The target was a DUF7793 domain-containing protein from Sporocytophaga.

Target sequence: MVEKKMIKNSFFENEFAEFWIEDGILMEVFKPEVTSLTPQVAKRVIEDRLKVSNGVTMPLFVDFANLKSVDNETRRLFSSAHSLQYISASAFLMHSYVAFYGGRLYLLLDKPKVKTELFRTKSRAIEWLNAHKK

Starting minibinder sequence: EEEEKEEEEEEVERELKELKDILKLFNKEYRFMLSAIEAMMEDIEKKTDNPDDDEEYKEAKEDKKFHKKMYKNVTKESKKLNKKYKKELKKLRK

The two are predicted to dock like this:
């Protein structure tokens, strides 16, 4: 039986988030002290995630942790073609209903080219991503 | 042609209904969250002579300001999308 730590591949962290690959899913988990993002922080998170993916296309799981909301510029950066270029599907874990429904509205507005869904639990998010592996 | 136009109309109607339904739920949750933040700030105001020096109060005040700004942005963009759907429906129904 392989320990959870031994399954984690390509681990990387910066000041804002941790990144790793777990069972073919790119994991992006924001640190608890991160409650807001600026466009500059968003750009750094995107570039560090791209380094972890290393040109390999896979599903993305994002846990926003204590992030409350993001401005329009930051939202557009995360939805950009550059940000999504090695992502086959995205699942976002939302920890409040305001964030969940706000996120649903943003999906209607942005209609990202990558299939994206929001969840209130990690287990449902991972289940959905596994069903959308190609 | 007429069948394809009906399918497009039905899709836009579904998206408009979804937008309205989600916006209603968003507004409800936002008002609940805002009330909770305001209640916490009011409690601190009762307990201290200078709430503006209290760290929890300062954080709540910034949180409230940030969420109000984001609420205005989401609502504004949702209103634009609503108008876009209504225009599209008029075009499809002529």
């Amino acid at each position: 039986m392989v320990e959870k730590k031994m399954i984690k591949n390509s681990f990387f962290e910066n000041e804002f988030a941790e990144f790793w690959i777990e069972d073919g899913i790119l994991m992006e988990v924001f640190k608890p002290e991160v409650t807001s993002l600026t466009p500059q922080v968003a750009k750094r998170v995107i570039e560090d995630r791209l380094k972890v993916s290393n040109g390999v296309t896979m599903p993305l799981f994002v846990d926003f942790a204590n992030l409350k909301s993001v401005d329009n510029e930051t939202r557009r950066l995360f939805s950009s073609a550059h940000s999504l270029q090695y992502i086959s599907a995205s699942a976002f874990l939302m920890h409040s209903y305001v964030a969940f429904y706000g996120g649903r509205l943003y999906l209607l507005l942005d209609k990202p080219k990558v299939k994206t869904e929001l969840f209130r639990t990690k287990s449902r998010a991972i289940e959905w991503l596994n069903a959308h592996k190609k | 042609e007429e069948e394809e136009k009906e399918e497009e109309e039905e899709e836009v109607e579904r998206e408009l209904k979804e937008l309205k339904d989600i916006l209603k739920l968003f507004n409800k949750e936002y008002r609940f969250m805002l009330s909770a933040i305001e209640a916490m700030m009011e409690d601190i105001e009762k307990k201290t002579d200078n709430p503006d020096d209290d760290e929890e109060y300062k954080e709540a005040k910034e949180d409230k300001k940030f969420h109000k700004k984001m609420y205005k942005n989401v609502t504004k963009e949702s209103k634009k999308l609503n108008k876009k759907y209504k225009k599209e429906l008029k075009k499809l129904r002529k």

All structures and binding outcomes described here were predicted computationally, not measured.

## Variant 1: I22V

Ile22, in the binder's first helix, rested against Tyr101, Arg104 and Leu105 of the target. Computed against the starting design, I22V was positive for binding. Valine kept the same partners, and binder Tyr85 gained a hydrogen bond to target Lys111. The shorter branched side chain may have let the helices settle more comfortably together. This variant became the parent, the design on which subsequent swaps were made.

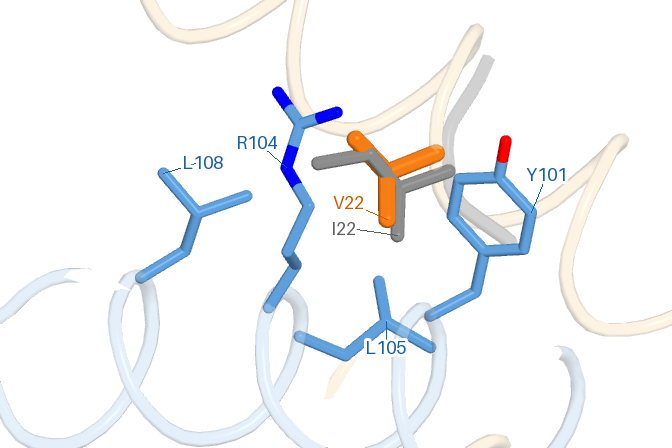
I22V beside target Tyr101, Arg104, Leu105 and Leu108, with the old side chain in gray, the new one in orange and target residues in blue. Dashes in these pictures mark polar contacts in a single prediction; a bond that most other predictions lack is treated as absent in the text.

## Variant 2: E18Y

Glu18, also in the binder's first helix, formed a salt bridge with target Arg104 and lay against Leu108. Predicted affinity for the E18Y variant fell sharply. No reliable bound arrangement emerged, and the swap was dropped. Losing the charge opposite Arg104, adding a bulky ring, or both could have been responsible.

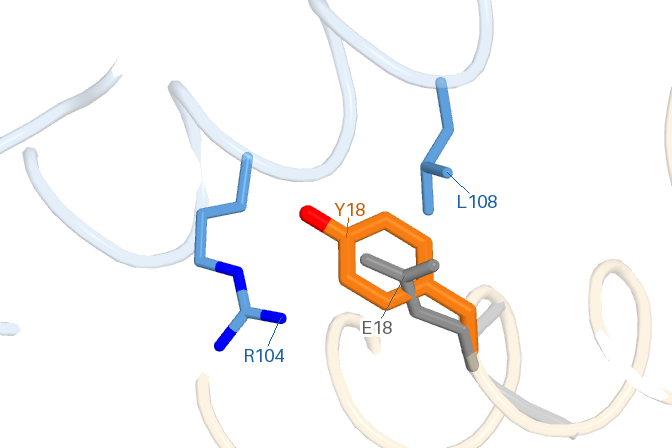
E18Y laid onto the parent's pose, with target Arg104 and Leu108.

## Variant 3: Y30H/V74L

Binder Tyr30, in the first helix, only grazed target Val98, while Val74, in the second, contacted target Leu105 and Tyr106. Put simply, Y30H/V74L was predicted to make the binder hold the target far less tightly. The binder could not be placed with confidence, and the pair was discarded. This variant alone could not show whether one swap or the combination was at fault.

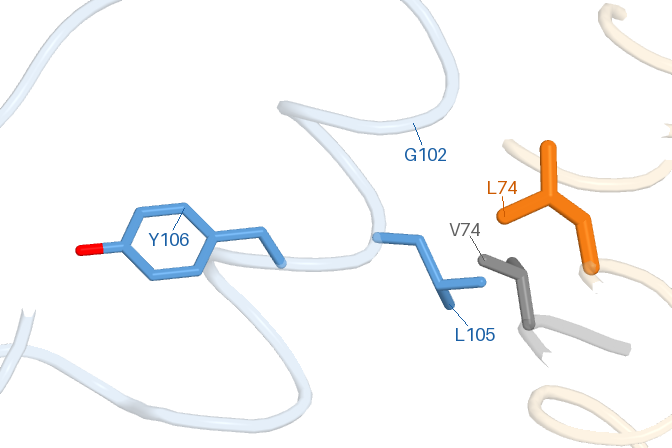
The V74L swap with target Gly102, Leu105 and Tyr106.

## Variant 4: Y30H

Here the swap at binder Tyr30, with its marginal contact to target Val98, was made alone. The Y30H mutant was expected to bind less avidly than the parent and was not kept. Histidine likewise only brushed Val98. Binder Phe66 gained contact with target Ser69, while the bond from binder Tyr85 to target Lys111 disappeared. The local contacts did not explain the decline, although tyrosine may have helped support the binder's own fold.

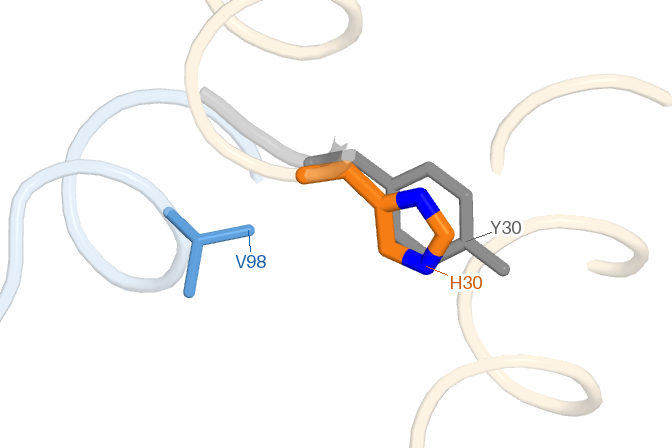
Y30H near target Val98.

## Variant 5: V74L

Binder Val74, which sat against target Leu105 and Tyr106, was next changed by itself. For the binder carrying V74L, the modelled association was favored over that of the parent. Leucine retained both neighbors and also reached target Gly102, suggesting that it filled the space left open by glycine's lack of a side chain. Binder Val22 and Phe66 gained contacts with target Leu108 and Ser69, respectively, and binder Asn73 lost a hydrogen bond to target Asn72. V74L was carried forward. Its benefit evidently depended on context, since pairing it with Y30H had been worse than Y30H alone.

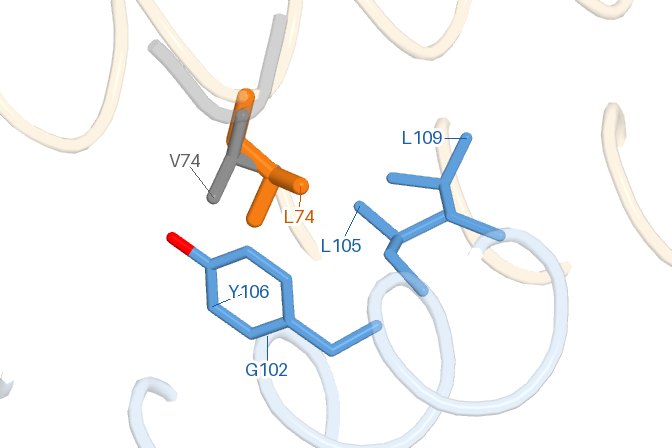
V74L among target Gly102, Leu105, Tyr106 and Leu109.

## Variant 6: E29W/S78M

Glu29, in the binder's first helix, lay across target Tyr97, Val98 and Tyr101. Ser78, in the second, made only glancing contact with target Leu105 and Leu109. Once E29W/S78M was introduced, the design became a much weaker binder in the prediction, with no dependable pose. Both swaps added bulk near the target helix, so crowding was plausible at either site. The parent was retained.

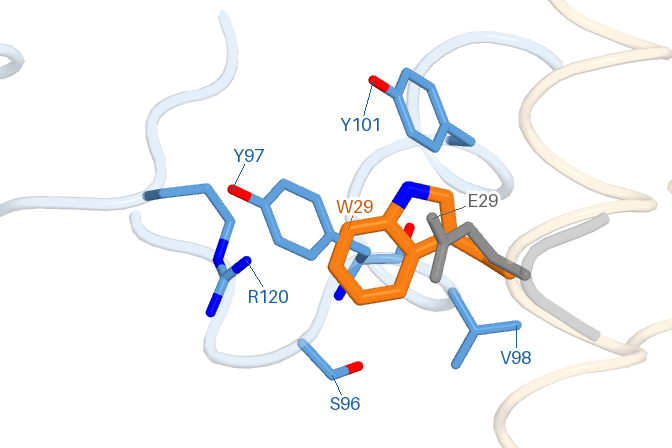
E29W laid onto the parent's pose, with target Ser96, Tyr97, Val98, Tyr101 and Arg120.

## Variant 7: S78M

Binder Ser78, at the edge of contact with target Leu105 and Leu109, was then replaced alone. Computed against the parent, S78M was strongly negative for binding and was rejected. Again no convincing complex formed. Although methionine suits leucine neighbors chemically, there was probably too little room for it. This swap was enough to account for the preceding result, leaving the effect of E29W unknown.

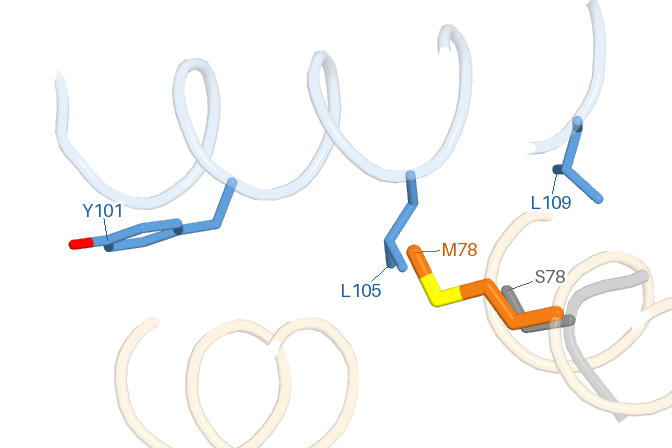
S78M laid onto the parent's pose, with target Tyr101, Leu105 and Leu109.

## Variant 8: D54N

Asp54 lay in a binder loop and had no persistent contact with the target. Predicted affinity for the D54N variant went up, and it became the parent. Asparagine also stayed clear of the target. Elsewhere, binder Asp63 came to rest against target Lys68, and binder Val22 lost contact with target Leu108. These shifts offered no clear explanation, though removing a charge from an acidic loop might have acted indirectly.

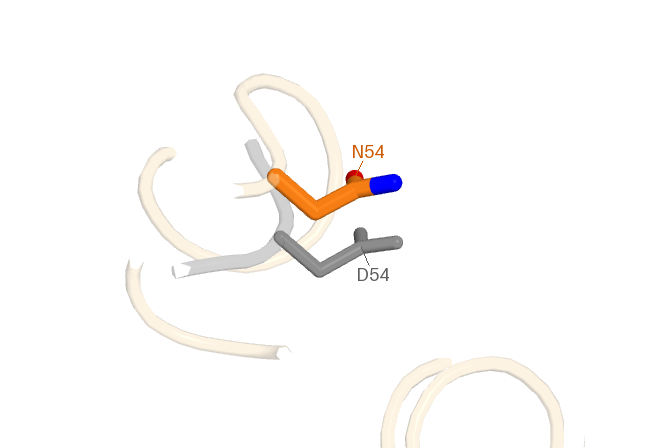
D54N, with no target residue close enough to be drawn.

## Variant 9: E29S/E77R

Binder Glu29 contacted target Tyr97, Val98 and Tyr101. Glu77, in the binder's second helix, hydrogen-bonded to target Asn72, formed a salt bridge with Arg75 and touched Leu109. In short, E29S/E77R was predicted to make the binder grip the target more tightly, and both swaps were kept.

Ser29 retained target Tyr97 and Val98 but no longer reached Tyr101. Arg77 stayed against target Leu109 and formed a salt bridge with Asp110 in place of the earlier polar contacts. Binder Val22 regained target Leu108, binder Leu81 lost it, and the bond between binder Tyr85 and target Lys111 was lost. The new charge pairing may have helped, as may removing an acid from a largely nonpolar patch, but the contributions were not separated.

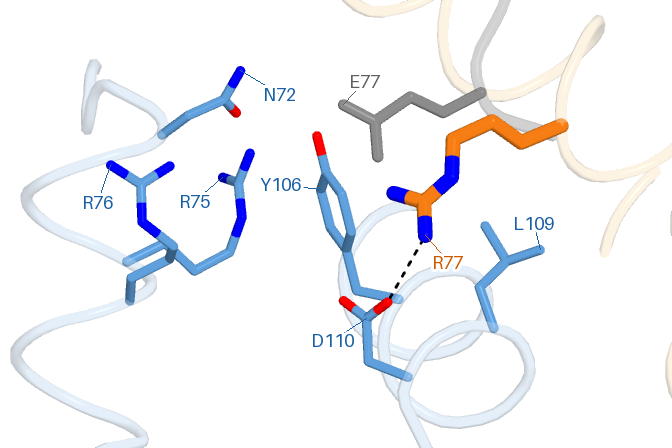
E77R with target Asn72, Arg75, Arg76, Tyr106, Leu109 and Asp110.

## Variant 10: A36Q/L81R

Ala36, in the binder's first helix, had no lasting target contact, whereas Leu81, in the second, touched target Leu109. The A36Q/L81R mutant was expected to bind more avidly than the parent, and it took the parent's place. Gln36 remained outside the interface. Arg81 kept the Leu109 contact and hydrogen-bonded to the backbone of target Leu108 and Leu109, while binder Arg77 gained a hydrogen bond to target Asn72. Arginine can offer both a nonpolar stem and donors for exposed carbonyls at a helix end. That was a plausible source of the gain, although neither swap was tested alone.

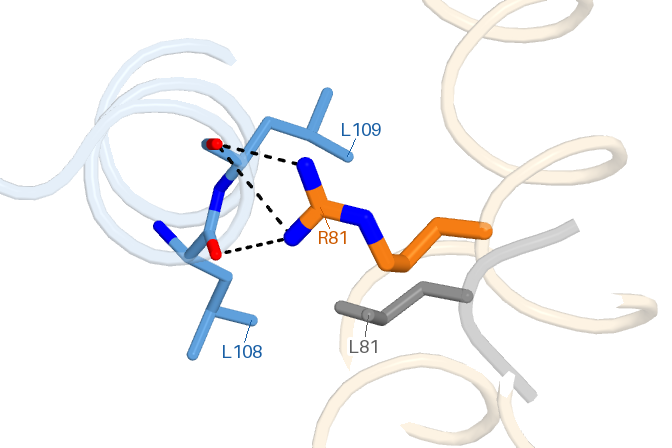
L81R beside target Leu108 and Leu109.

## Variant 11: F66Y

Phe66, in the binder's second helix, lay against the target loop at Ser69 and Val70. For the binder carrying F66Y, the computed association was on par with that of the parent, which was retained. Tyrosine contacted target Lys68 and Ser69 instead. Binder His67 lost its contact with target Lys68, and binder Arg77 its bond to target Asn72. The added hydroxyl apparently rearranged contacts without a net benefit.

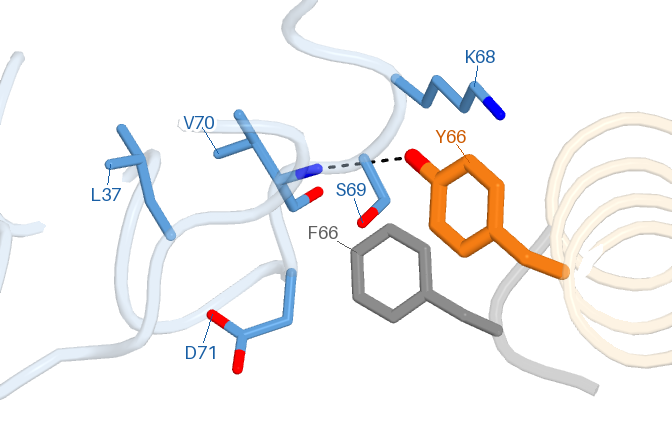
F66Y with target Leu37, Lys68, Ser69, Val70 and Asp71.

## Variant 12: E11L

Glu11, early in the binder's first helix, made no sustained contact with the target. With E11L introduced, the design was predicted to be neither a tighter nor a weaker binder, and the swap was set aside. Leucine found no target surface to cover, which probably explained the indifference. The bond from binder Arg77 to target Asn72 was again absent, at no evident cost.

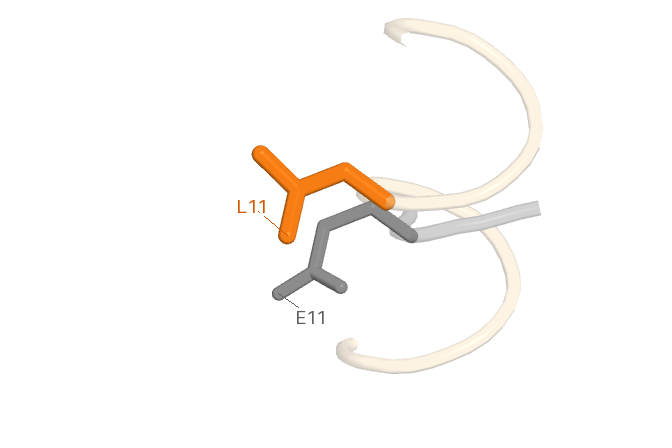
E11L, with no target residue near enough to be shown.

## Variant 13: D63N

Asp63, in the binder's second helix, formed a salt bridge with target Lys68. Computed against the parent, D63N was flat for binding and was not adopted. Asparagine made only faint contact with Lys68, and binder Arg77 lost its bond to target Asn72. The salt bridge therefore seemed to contribute little, as is common for charge pairs that compete with water at an interface's edge.

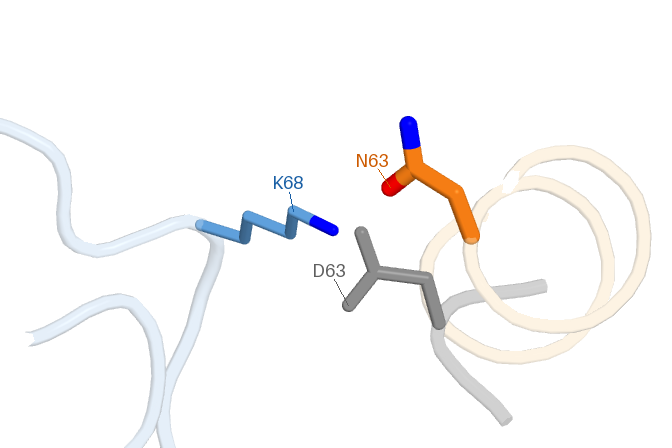
D63N near target Lys68.

## Variant 14: E9I/M33A

In the binder's first helix, Glu9 had no regular target partner and Met33 touched target Val98. Predicted affinity for the E9I/M33A variant stayed about the same, so the parent stood. Ile9 remained away from the target, and Ala33 still contacted Val98. Binder Glu59 gained a salt bridge to target Lys68, binder His67 shifted from Lys68 to Val98, and the bond from binder Arg77 to target Asn72 was lost. Methionine's length appeared unnecessary, at least in this combination.

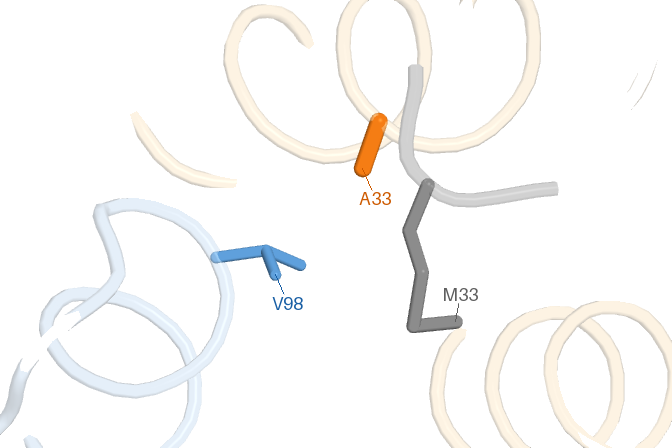
M33A beside target Val98.

## Variant 15: F26A

Phe26, midway along the binder's first helix, covered target Val98, Tyr101, Gly102 and Leu105. Put simply, F26A was predicted to loosen the binder's hold on the target greatly. No trustworthy pose remained, and the swap was discarded. The ring had probably filled the hollow over Gly102 and anchored the binder among the surrounding nonpolar side chains, which a methyl group could not do.

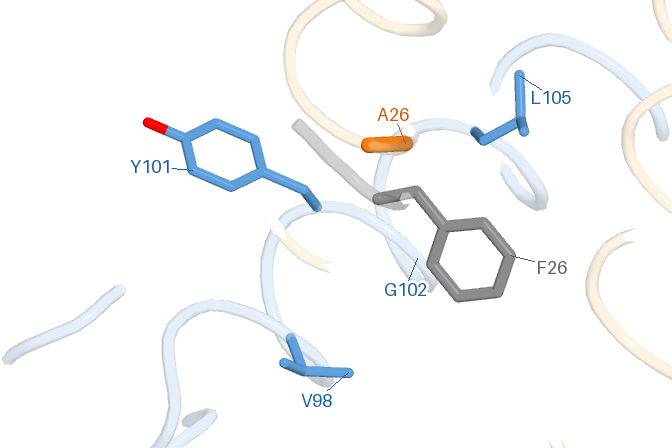
F26A with target Val98, Tyr101, Gly102 and Leu105.

## Variant 16: D53K

Asp53, in the binder's loop, did not consistently touch the target. The D53K mutant was expected to bind much as the parent did and was not carried forward. Lysine found no target partner either. Since even a charge reversal here made no clear difference, the earlier gain from neighboring D54N was unlikely to reflect a simple preference for a less negative loop.

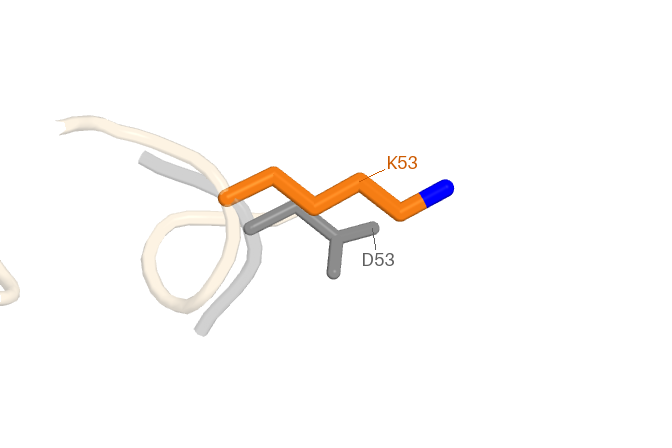
D53K, with no target residue within range to be drawn.

## Variant 17: R77H

Binder Arg77 formed a salt bridge with target Asp110, hydrogen-bonded to Asn72 and leaned on Leu109, while lying close to the like-charged Arg75. For the binder carrying R77H, the modelled association was disfavored relative to the parent, so arginine stayed. Histidine only skimmed Asn72 and Leu109 and made no salt bridge. Because the Asn72 bond had vanished harmlessly in other variants, losing the Asp110 pairing and the close Leu109 contact was the likelier cause.

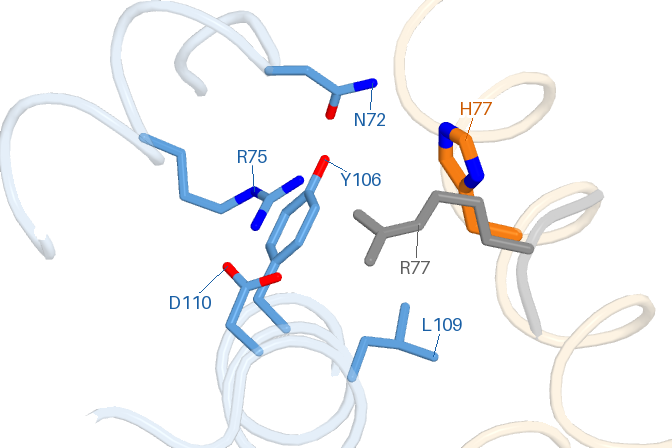
R77H with target Asn72, Arg75, Tyr106, Leu109 and Asp110.

## Variant 18: F66S

Binder Phe66, resting on target Ser69 and Val70, was this time exchanged for a small polar residue. With F66S introduced, predicted binding became neither tighter nor weaker, and the parent was kept. Serine hydrogen-bonded to target Ser69, and binder His67 gained a hydrogen bond to the backbone of target Lys68. These bonds may have offset the missing ring, or, given the similar result with tyrosine, the position may simply have mattered little.

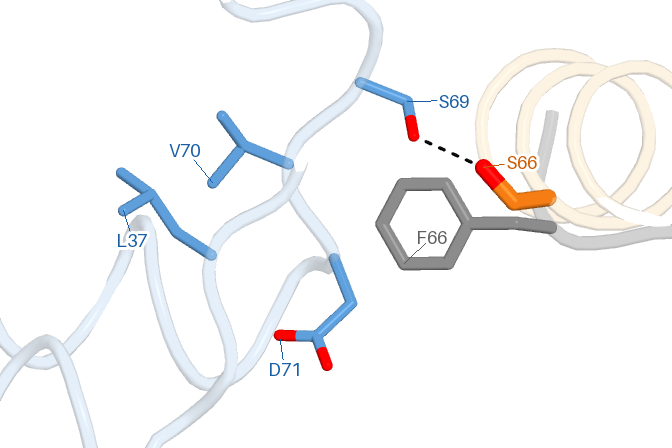
F66S with target Leu37, Ser69, Val70 and Asp71.

## Final design and target preferences

The best design was variant 10, which carried I22V/E29S/A36Q/D54N/V74L/E77R/L81R. It had a confidently modelled interface and was predicted to bind far better than the starting design.

Final sequence: EEEEKEEEEEEVERELKELKDVLKLFNKSYRFMLSQIEAMMEDIEKKTDNPDDNEEYKEAKEDKKFHKKMYKNLTKRSKKRNKKYKKELKKLRK

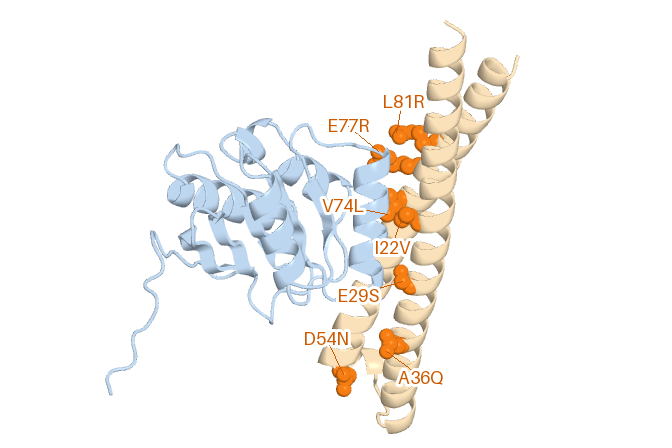
The whole final complex, with the target in pale blue, the binder in pale orange and side chains that differ from the start as orange spheres.

The predictions favored a closely fitted nonpolar surface against the target helix running from Tyr97 to Leu109. On the binder, this meant the large ring of Phe26 and the reach of Leu74 around target Gly102 and Leu105, with a compact valine at position 22. Binder Leu23 and Leu25 added contacts but were never varied. Serine suited position 29, though it was assessed only alongside E77R.

Around that core, the predictions favored long, charged binder side chains: Glu18 opposite target Arg104, Arg77 reaching Asp110, and, on the evidence of a paired swap, Arg81 at the backbone of Leu108 and Leu109. The salt bridge from binder Glu15 to target Lys111 was also present but untested. Binder positions 63 and 66, facing the target loop from Lys68 to Val70, were tolerant, and swaps away from the interface did little, apart from the unexplained gain with D54N.

The predictions most strongly disfavored removing the binder's ring at position 26, replacing Glu18 with tyrosine, and enlarging Ser78 to methionine. Histidine was plainly unfavorable at positions 30 and 77, and at position 30 it was more damaging still when combined with Leu74.